# Tuning an antibody against a KTSC domain-containing protein

The starting design is an antibody Fv, a pair of heavy and light variable domains, modelled against a KTSC domain-containing protein from Paracoccaceae. All structures and outcomes here are computed predictions, plausible but unchecked by experiment. Residues are numbered sequentially along each chain, not by an antibody scheme.

Target: MPEVKSKMFSHVDYENGTLKVTMHGGKVYHHDGVPEATYKSLLASPSVGQFYNGQIKTKHPHRKNT

Starting design: VH: EVQLVESGGGLVQPGGSLRLSCAASGFDIKDASIHWVRKAPGKGLEWVARILPVLDDTRYADSVKGRFTISADTSKNTAYLQMNSLRAEDTAVYYCSRYSRYGGELYQYWGQGTLVTVSS VL: DIQMTQSPSSLSASVGDRVTITCRASQDISSDLAWYQEKPGKAPKLLIYSASYLASGVPSRFSGSRSGTDFTLTISSLQPEDFATYYCQQLYSDPLTFGQGTKVEIK

The predicted pose of the binder on its target:
């Protein structure tokens, strides 16, 4: 479960098409329907925050009440 | 081991075309973002283009929009930069690069570059 | 497009000197800034990412900091192998623009 050195996230986890992002404040968001290659591209991004905002947050909205 | 190898550089006349290749090994380009960066003689670094192959998402610097096309062939694990309508100011060493993460740390990998010379 | 204004364009320094290079973004880029070292005939080398994280294998004499849209690369004690050209790059939004570069020369 990779820790990421980022100003936005402390951790990014992936299981069975669901991306789980953990913020530095402890808030957790679950995004369903994320392809594994998209998750791997996020980890290979020079800015995980910008990739998340541009490719995850808008295209794979998080679950309500998580 | 991760490697990127550029090829396809050479001498070309203004208005001509050239296709650069960035052959990747040690990773699947489907899982990455591939960038082209160039260094012209006597100039600084210039970001040129990138592709996210999984999303077929491309972005270009204004200086090359409409003339250059980045693409990827995931079956050959290779990215391409098709350069059309070449100008003297496109003369540069062209690098492809990618980032990766291990243990939370960011790494960047570069090829050794390929020289493009646009001259009559 | 986000412009990165790097200063100085060049500087002369001696081995052992403390060197400071600055980069100013034309708008907020958060901490999405990287620093690179370039030597003639070689691909650029990543030094700092996310404004302040040291890349793996980079000597600890290199450090980075942010104050608003101003970013600083510091070399605490210049070594002979540090004579090179240094670039910042914003990684906040496409196009991922570089600064103009700073050439660090031997005095």
């Amino acid at each position: 479960m990779p820790e990421v050195k980022s100003k936005m996230f402390s951790h990014v986890d992936y299981e069975n098409g669901t991306l789980k992002v953990t913020m530095h404040g402890g808030k957790v968001y679950h995004h369903d329907g994320v392809p594994e290659a998209t998750y791997k591209s996020l980890l290979a991004s020079p800015s995980v925050g910008q990739f998340y905002n541009g490719q995850i947050k808008t295209k794979h909205p998080h679950r309500k009440n998580t | 081991e991760v490697q990127l190898v550029e090829s396809g550089g050479g001498l070309v006349q203004p208005g001509g075309s050239l296709r650069l290749s960035c052959a990747a090994s040690g990773f699947d380009i489907k899982d990455a973002s591939i960038h082209w960066v160039r260094k012209a003689p006597g100039k600084g670094l210039e970001w040129v283009a990138r592709i996210l192959p999984v999303l077929d998402d491309t972005r270009y610097a204004d200086s090359v929009k409409g003339r250059f096309t980045i693409s990827a062939d995931t079956s050959k694990n290779t990215a391409y930069l098709q350069m059309n309508s070449l100008r003297a100011e496109d003369t540069a060493v062209y690098y492809c690069s990618r980032y990766s993460r291990y243990g939370g740390e960011l790494y960047q990998y570069w090829g050794q570059g390929t020289l493009v010379t646009v001259s009559s | 497009d986000i412009q990165m204004t790097q200063s100085p364009s060049s500087l002369s320094a001696s081995v052992g000197d403390r060197v400071t290079i600055t980069c100013r973004a034309s708008q907020d880029i958060s901490s999405d800034l990287a620093w690179y070292q370039e030597k003639p005939g070689k691909a650029p080398k990543l030094l700092i990412y996310s404004a302040s994280y040291l890349a793996s294998g980079v000597p600890s004499r290199f450090s980075g900091s942010r104050s608003g849209t101003d970013f600083t690369l510091t070399i605490s004690s210049l070594q002979p192998e540090d004579f090179a050209t240094y670039y910042c790059q914003q990684l906040y939004s496409d196009p991922l623009t570089f600064g103009q570069g700073t050439k660090v020369e031997i005095k």

The heavy chain lies against the target's helices. Heavy Asp31 forms a salt bridge with target Lys40, while CDR-H2 meets target Ala37, Phe51 and Gln55. In CDR-H3, heavy Arg101 hydrogen bonds to the backbone of target Leu43 and Ser45, and heavy Gly104 and Glu105 engage target Lys5. Heavy Tyr99, heavy Leu106 and light Leu91 surround target Pro46, and the light chain also reaches target Lys5, Lys7, Ser47 and Gln50.

Each design is made from, and compared with, the best one so far, called the template.

## Light Tyr92Lys

Light Tyr92Lys is predicted to bind much more weakly. The CDR-L3 tyrosine lies against target Gln50 and hydrogen bonds to it through its own backbone, whereas the mutant has no reliable modelled placement. Lysine keeps those backbone atoms, so the loss of the flat ring or the arrival of a positive charge is the likelier cause. The starting design remains the template.

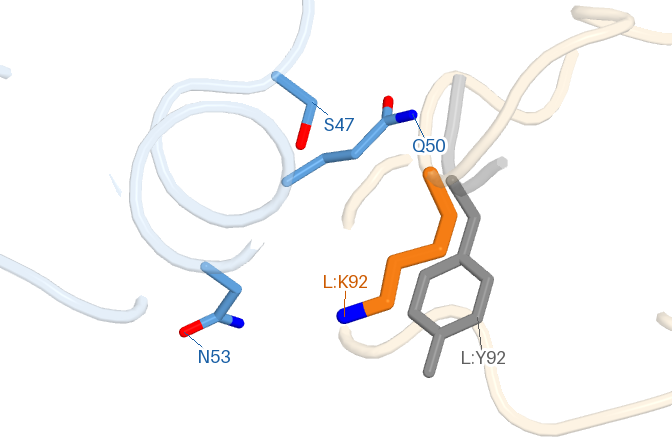
Light Tyr92Lys beside target Ser47, Gln50 and Asn53, with the old side chain gray, the new one orange and the target's residues blue. In every panel, a dashed line is a polar contact in that particular model; a bond that most other predictions lack is treated as absent in the text.

## Heavy Ser100Asn and light Ser31Leu/Tyr53His/Tyr92Gln

Heavy Ser100Asn with light Ser31Leu/Tyr53His/Tyr92Gln ranks far worse. In the template, heavy Ser100 only grazes target Leu43 and Ala44. Light Ser31 rests on target Lys7, light Tyr53 on Lys5 and Lys7, and light Tyr92 on Gln50. Giving up both tyrosines may remove useful packing surface, but the new complex is too uncertain to read, and no single mutation can be blamed. None is kept.

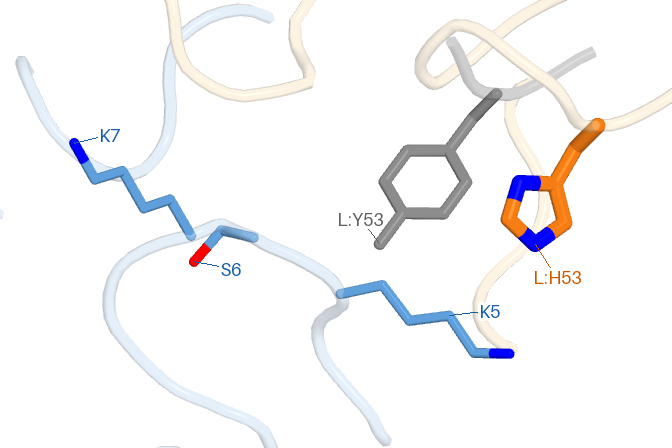
Light Tyr53His with target Lys5, Ser6 and Lys7.

## Heavy Tyr99Asn and light Ser50Arg/Tyr53Phe/Ser93Arg

Combining heavy Tyr99Asn with light Ser50Arg/Tyr53Phe/Ser93Arg is predicted to weaken binding greatly. No dependable arrangement emerges, so the old contacts are the only guide. Asparagine removes the heavy-chain ring from target Pro46. Light Arg50 puts positive charge where serine skims target Lys5 and Lys7, and light Phe53 drops a hydroxyl beside the same lysines. Light Ser93 has no consistent contact to lose. Lost packing and charge repulsion are both plausible, and the template stands.

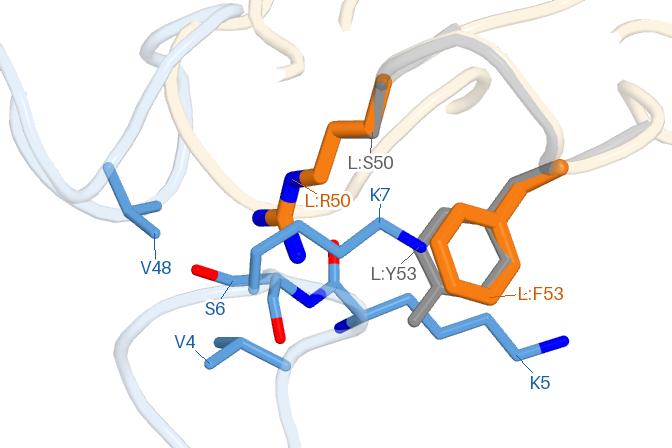
Light Tyr53Phe/Ser50Arg laid onto the template's pose, with target Val4, Lys5, Ser6, Lys7 and Val48.

## Heavy Leu52Ser

The heavy Leu52Ser design is predicted to bind worse. This CDR-H2 leucine sits against target Phe51 and Gln55, and with serine the antibody's position becomes uncertain. A small polar side chain probably cannot cover the exposed phenylalanine ring as leucine does. The template keeps its leucine.

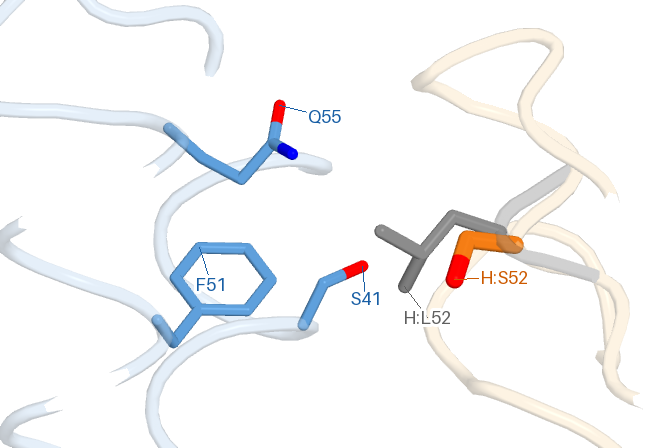
Heavy Leu52Ser near target Ser41, Phe51 and Gln55.

## Heavy Tyr99Phe

Heavy Tyr99Phe ranks about level with the template. Either ring at this CDR-H3 position lies against target Pro46, a common pairing because aromatic faces interact well with proline's ring. The hydroxyl appears to add little, and the template is unchanged.

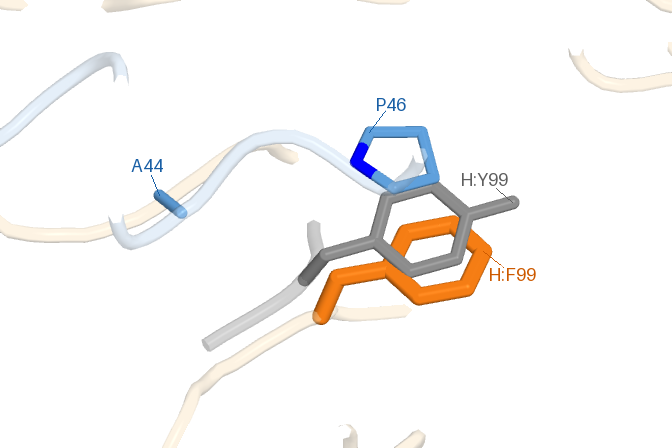
Heavy Tyr99Phe next to target Ala44 and Pro46.

## Heavy Val54Ala

With heavy Val54Ala, the antibody is predicted to bind more tightly. Valine in CDR-H2 presses on target Ala37, while alanine only brushes Ala37 and Ser41. Heavy Leu55 also loses its packing against target Gln55. These thinner contacts do not explain the gain, though a smaller side chain may let the loop settle more comfortably against the helix. This design becomes the template.

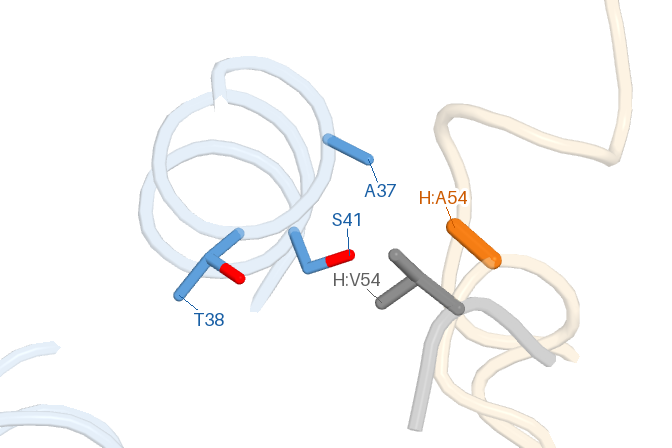
Heavy Val54Ala facing target Ala37, Thr38 and Ser41.

## Heavy Leu52Tyr

Heavy Leu52Tyr is predicted to strengthen binding by a wide margin. In the current template, the leucine makes only glancing contact with target Ser41 and Phe51. Tyrosine packs against both and extends to Ser45.

The surroundings adjust too. Heavy Ser33 gains a hydrogen bond to the backbone of target Ala44, heavy Leu55 meets target Ser41, and heavy His35 contacts target Pro46 as heavy Leu106 loses it. Together with the serine result, this suggests a space that rewards a large, mostly nonpolar side chain. The new template carries heavy Leu52Tyr/Val54Ala.

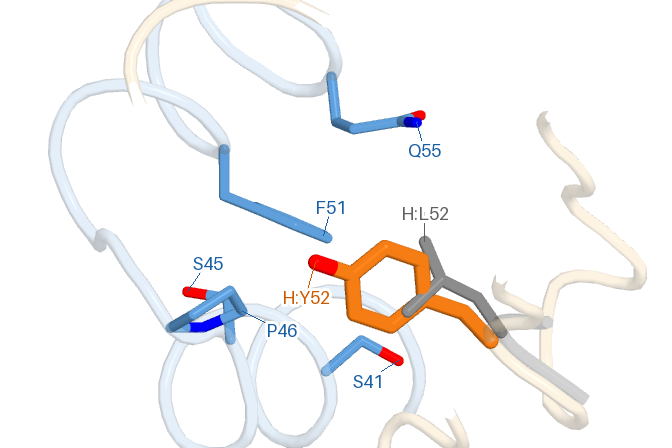
Heavy Leu52Tyr among target Ser41, Ser45, Pro46, Phe51 and Gln55.

## Heavy Leu55Ile

Predicted binding is essentially unchanged by heavy Leu55Ile. Both CDR-H2 side chains touch target Ser41 and Phe51, with isoleucine trading Thr38 for Ala37. Heavy Ala54 picks up packing on target Ala37, and heavy Leu106 returns to target Pro46, without a net benefit. The patch seems to accept either hydrophobic shape, and leucine stays.

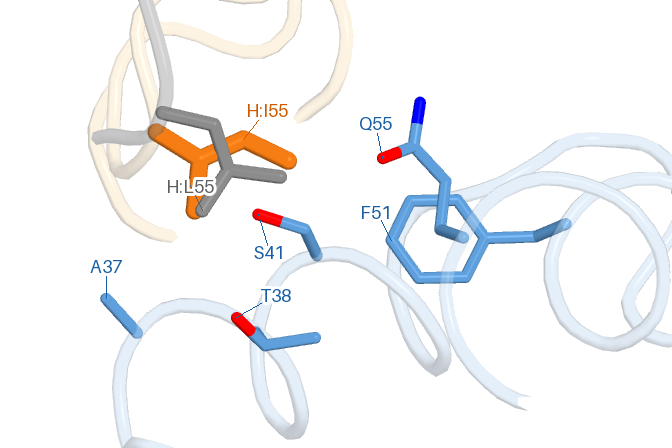
Heavy Leu55Ile with target Ala37, Thr38, Ser41, Phe51 and Gln55.

## Heavy Lys30Asp/Tyr99Phe/Ser100Lys and light Ser52Asp

The design with heavy Lys30Asp/Tyr99Phe/Ser100Lys and light Ser52Asp is predicted to bind better. In CDR-H1, heavy Lys30 has no lasting contact, but aspartate forms a salt bridge with target Lys40. In CDR-L2, light Asp52 turns serine's hydrogen bond with target Lys7 into a salt bridge. Heavy Phe99 stays on target Pro46, and heavy Lys100, much like the serine, is only marginally in contact, near target Leu43 and Ala44.

Elsewhere, heavy Ser33 and Ala54 gain packing on target Ala44 and Ala37, and heavy Arg101 adds a backbone hydrogen bond with target Leu43. Heavy His35 leaves target Pro46, while heavy Glu105 and light Tyr49 stop packing against target Lys5.

Matching acids to the target's lysines is an appealing explanation, especially as Tyr99Phe was neutral earlier, but neither aspartate is tested alone. All four mutations enter the template.

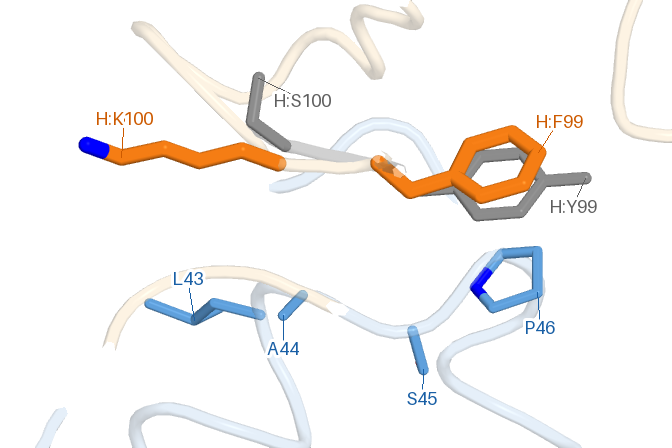
Heavy Tyr99Phe/Ser100Lys alongside target Leu43, Ala44, Ser45 and Pro46.

## Heavy Ser33Asn

Heavy Ser33Asn is predicted to bind far worse. The CDR-H1 serine fits against target Ala44 and hydrogen bonds to its backbone, but the asparagine design yields no trustworthy complex. Although asparagine can also donate hydrogen bonds, its larger amide probably does not fit so close to the target's main chain. Serine is retained.

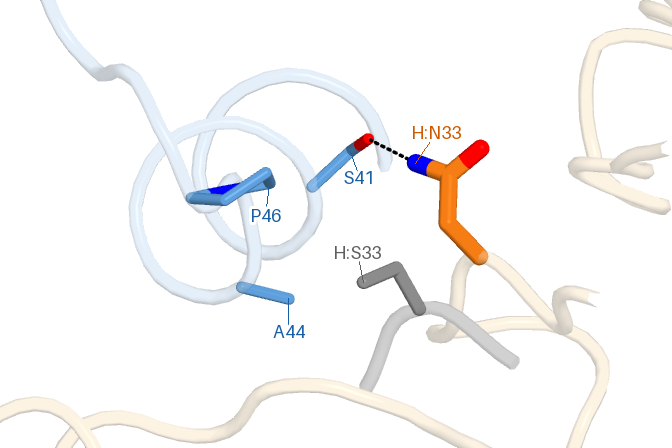
Heavy Ser33Asn by target Ser41, Ala44 and Pro46.

## Light Leu54Tyr

Light Leu54Tyr ranks much the same as the template. Neither side chain at this CDR-L2 position keeps contact with the target, which may explain the tolerance. Farther away, light Tyr92 gains packing against target Gln50 and heavy Glu105 loses its salt bridge with target Lys5. The mutation is not carried forward.

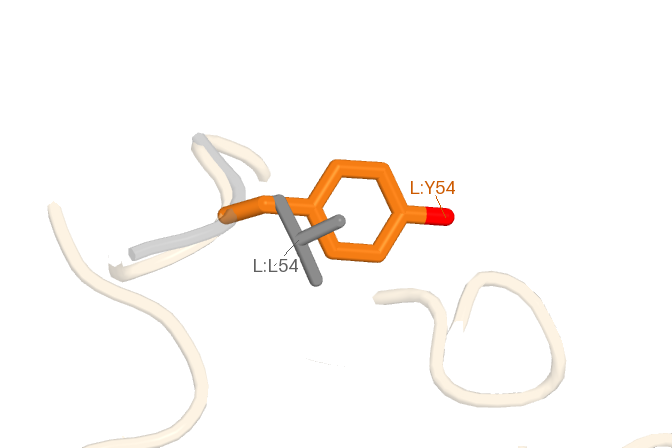
Light Leu54Tyr, with no target residue near enough to be drawn.

## Heavy Tyr52Asp/Gly104Pro and light Tyr49Phe/Leu54Ile

Together, heavy Tyr52Asp/Gly104Pro and light Tyr49Phe/Leu54Ile rank much worse. The model finds no convincing way to dock this design. Aspartate replaces the ring covering target Ser41, Ser45 and Phe51 with a short, charged group. Proline restricts CDR-H3 and lacks an amide hydrogen, just where heavy Gly104 pairs with the backbone of target Lys5. Light framework Tyr49 hardly reaches that lysine, and light Leu54 has no stable contact. The heavy mutations are therefore the likelier culprits, though neither is isolated. The template stays.

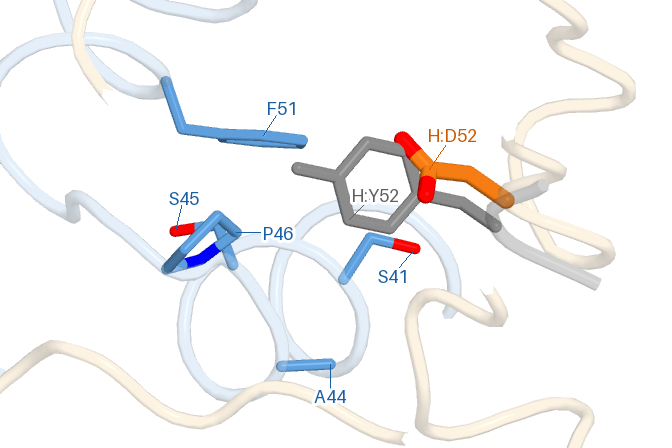
Heavy Tyr52Asp laid onto the template's pose, with target Ser41, Ala44, Ser45, Pro46 and Phe51.

## Light Leu91Lys

Light Leu91Lys leaves predicted binding about where it was. Like leucine, the CDR-L3 lysine lies against target Pro46, presumably using the hydrocarbon stretch of its side chain. A positive charge is evidently tolerated in this spot, but brings no clear advantage, so leucine remains.

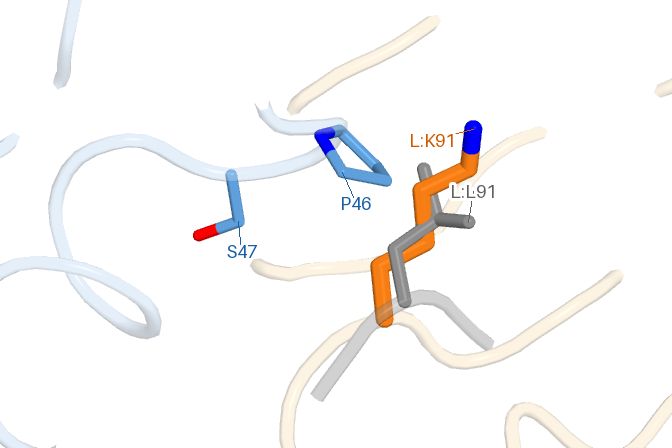
Light Leu91Lys beside target Pro46 and Ser47.

## Heavy Ser33Gly/Phe99Met/Arg101Trp and light Tyr53Val

Heavy Ser33Gly/Phe99Met/Arg101Trp with light Tyr53Val is predicted to bind far more weakly. Heavy Gly33 loses the hydrogen bond to target Ala44 and scarcely touches it. Light Val53 gives up tyrosine's packing along target Lys5, Ser6 and Lys7, as well as its hydrogen bond to the Ser6 backbone.

Heavy Met99 still meets target Pro46. Heavy Trp101 keeps much of arginine's grip on target Leu43, Ser45 and Val48 and adds packing on Val4 and Lys5, but heavy Gly104 and Glu105 lose their polar links to that lysine. New packing by heavy Asp31 on target Lys40 and light Tyr92 on target Gln50 does not compensate. A loosened hold on the target's N-terminal loop and Ala44 may account for the drop, without singling out one mutation. The design is set aside.

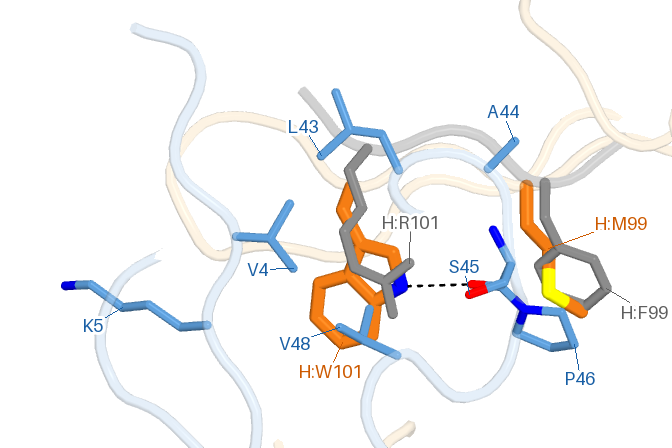
Heavy Arg101Trp/Phe99Met with target Val4, Lys5, Leu43, Ala44, Ser45, Pro46 and Val48.

## Heavy Asp30Tyr/Asp31His and light Asp32Arg/Ser50Tyr

Heavy Asp30Tyr/Asp31His with light Asp32Arg/Ser50Tyr is predicted to weaken binding sharply. The heavy mutations remove the acids paired with target Lys40. Light Arg32 reverses the charge of a residue that hydrogen bonds to target Ser47, and light Tyr50 adds bulk where serine sits against target Lys7. With no credible placement to inspect, lost charge pairing and crowding remain only possible explanations. The template is kept.

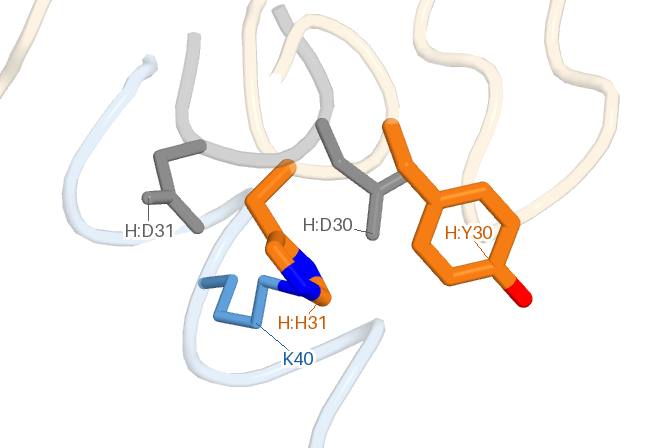
Heavy Asp31His/Asp30Tyr laid onto the template's pose, with target Lys40.

## The resulting design

The best design carries heavy Lys30Asp/Leu52Tyr/Val54Ala/Tyr99Phe/Ser100Lys and light Ser52Asp. It is predicted to bind far better than the starting design, and its interface is modelled with confidence.

Final design: VH: EVQLVESGGGLVQPGGSLRLSCAASGFDIDDASIHWVRKAPGKGLEWVARIYPALDDTRYADSVKGRFTISADTSKNTAYLQMNSLRAEDTAVYYCSRFKRYGGELYQYWGQGTLVTVSS VL: DIQMTQSPSSLSASVGDRVTITCRASQDISSDLAWYQEKPGKAPKLLIYSADYLASGVPSRFSGSRSGTDFTLTISSLQPEDFATYYCQQLYSDPLTFGQGTKVEIK

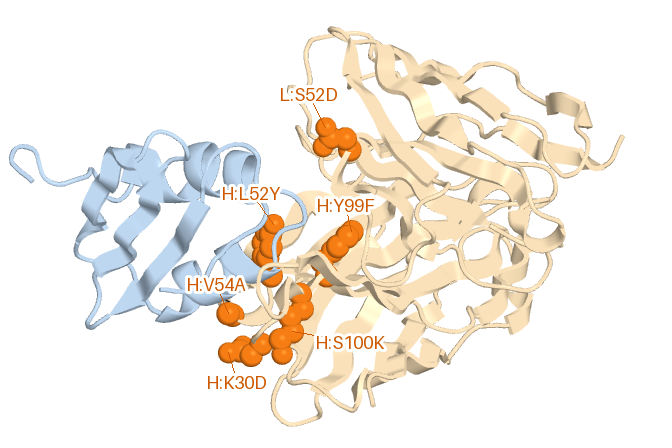
The whole final complex, with the target pale blue, the antibody pale orange and the side chains that differ from the start as orange spheres.

## What this target wants from a binder

The predictions favor a large aromatic residue at heavy 52, covering target Ser41, Ser45 and Phe51, with a small alanine at heavy 54 and leucine or isoleucine at heavy 55. Serine suits heavy 33, close against the backbone of target Ala44. Target Pro46 takes nonpolar packing from tyrosine or phenylalanine at heavy 99, helped by heavy Leu106 and a more permissive light 91.

Around this core, the favored design sets acids against the target's lysines: heavy Asp30 and Asp31 at Lys40, heavy Glu105 at Lys5, and light Asp52 at Lys7. It also retains heavy Arg101, heavy Gly104 and light Tyr53, which hydrogen bond to the target's backbone, and light Asp32 at target Ser47. Support for these choices comes from modelled contacts and combined mutations, so it is less direct.

Single mutations argue against serine at heavy 52, asparagine at heavy 33 and lysine at light 92. More tentatively, the predictions discourage stripping away acids or aromatic rings at the interface, placing positive charge beside the target's lysines, and putting proline where CDR-H3 pairs with the target's backbone.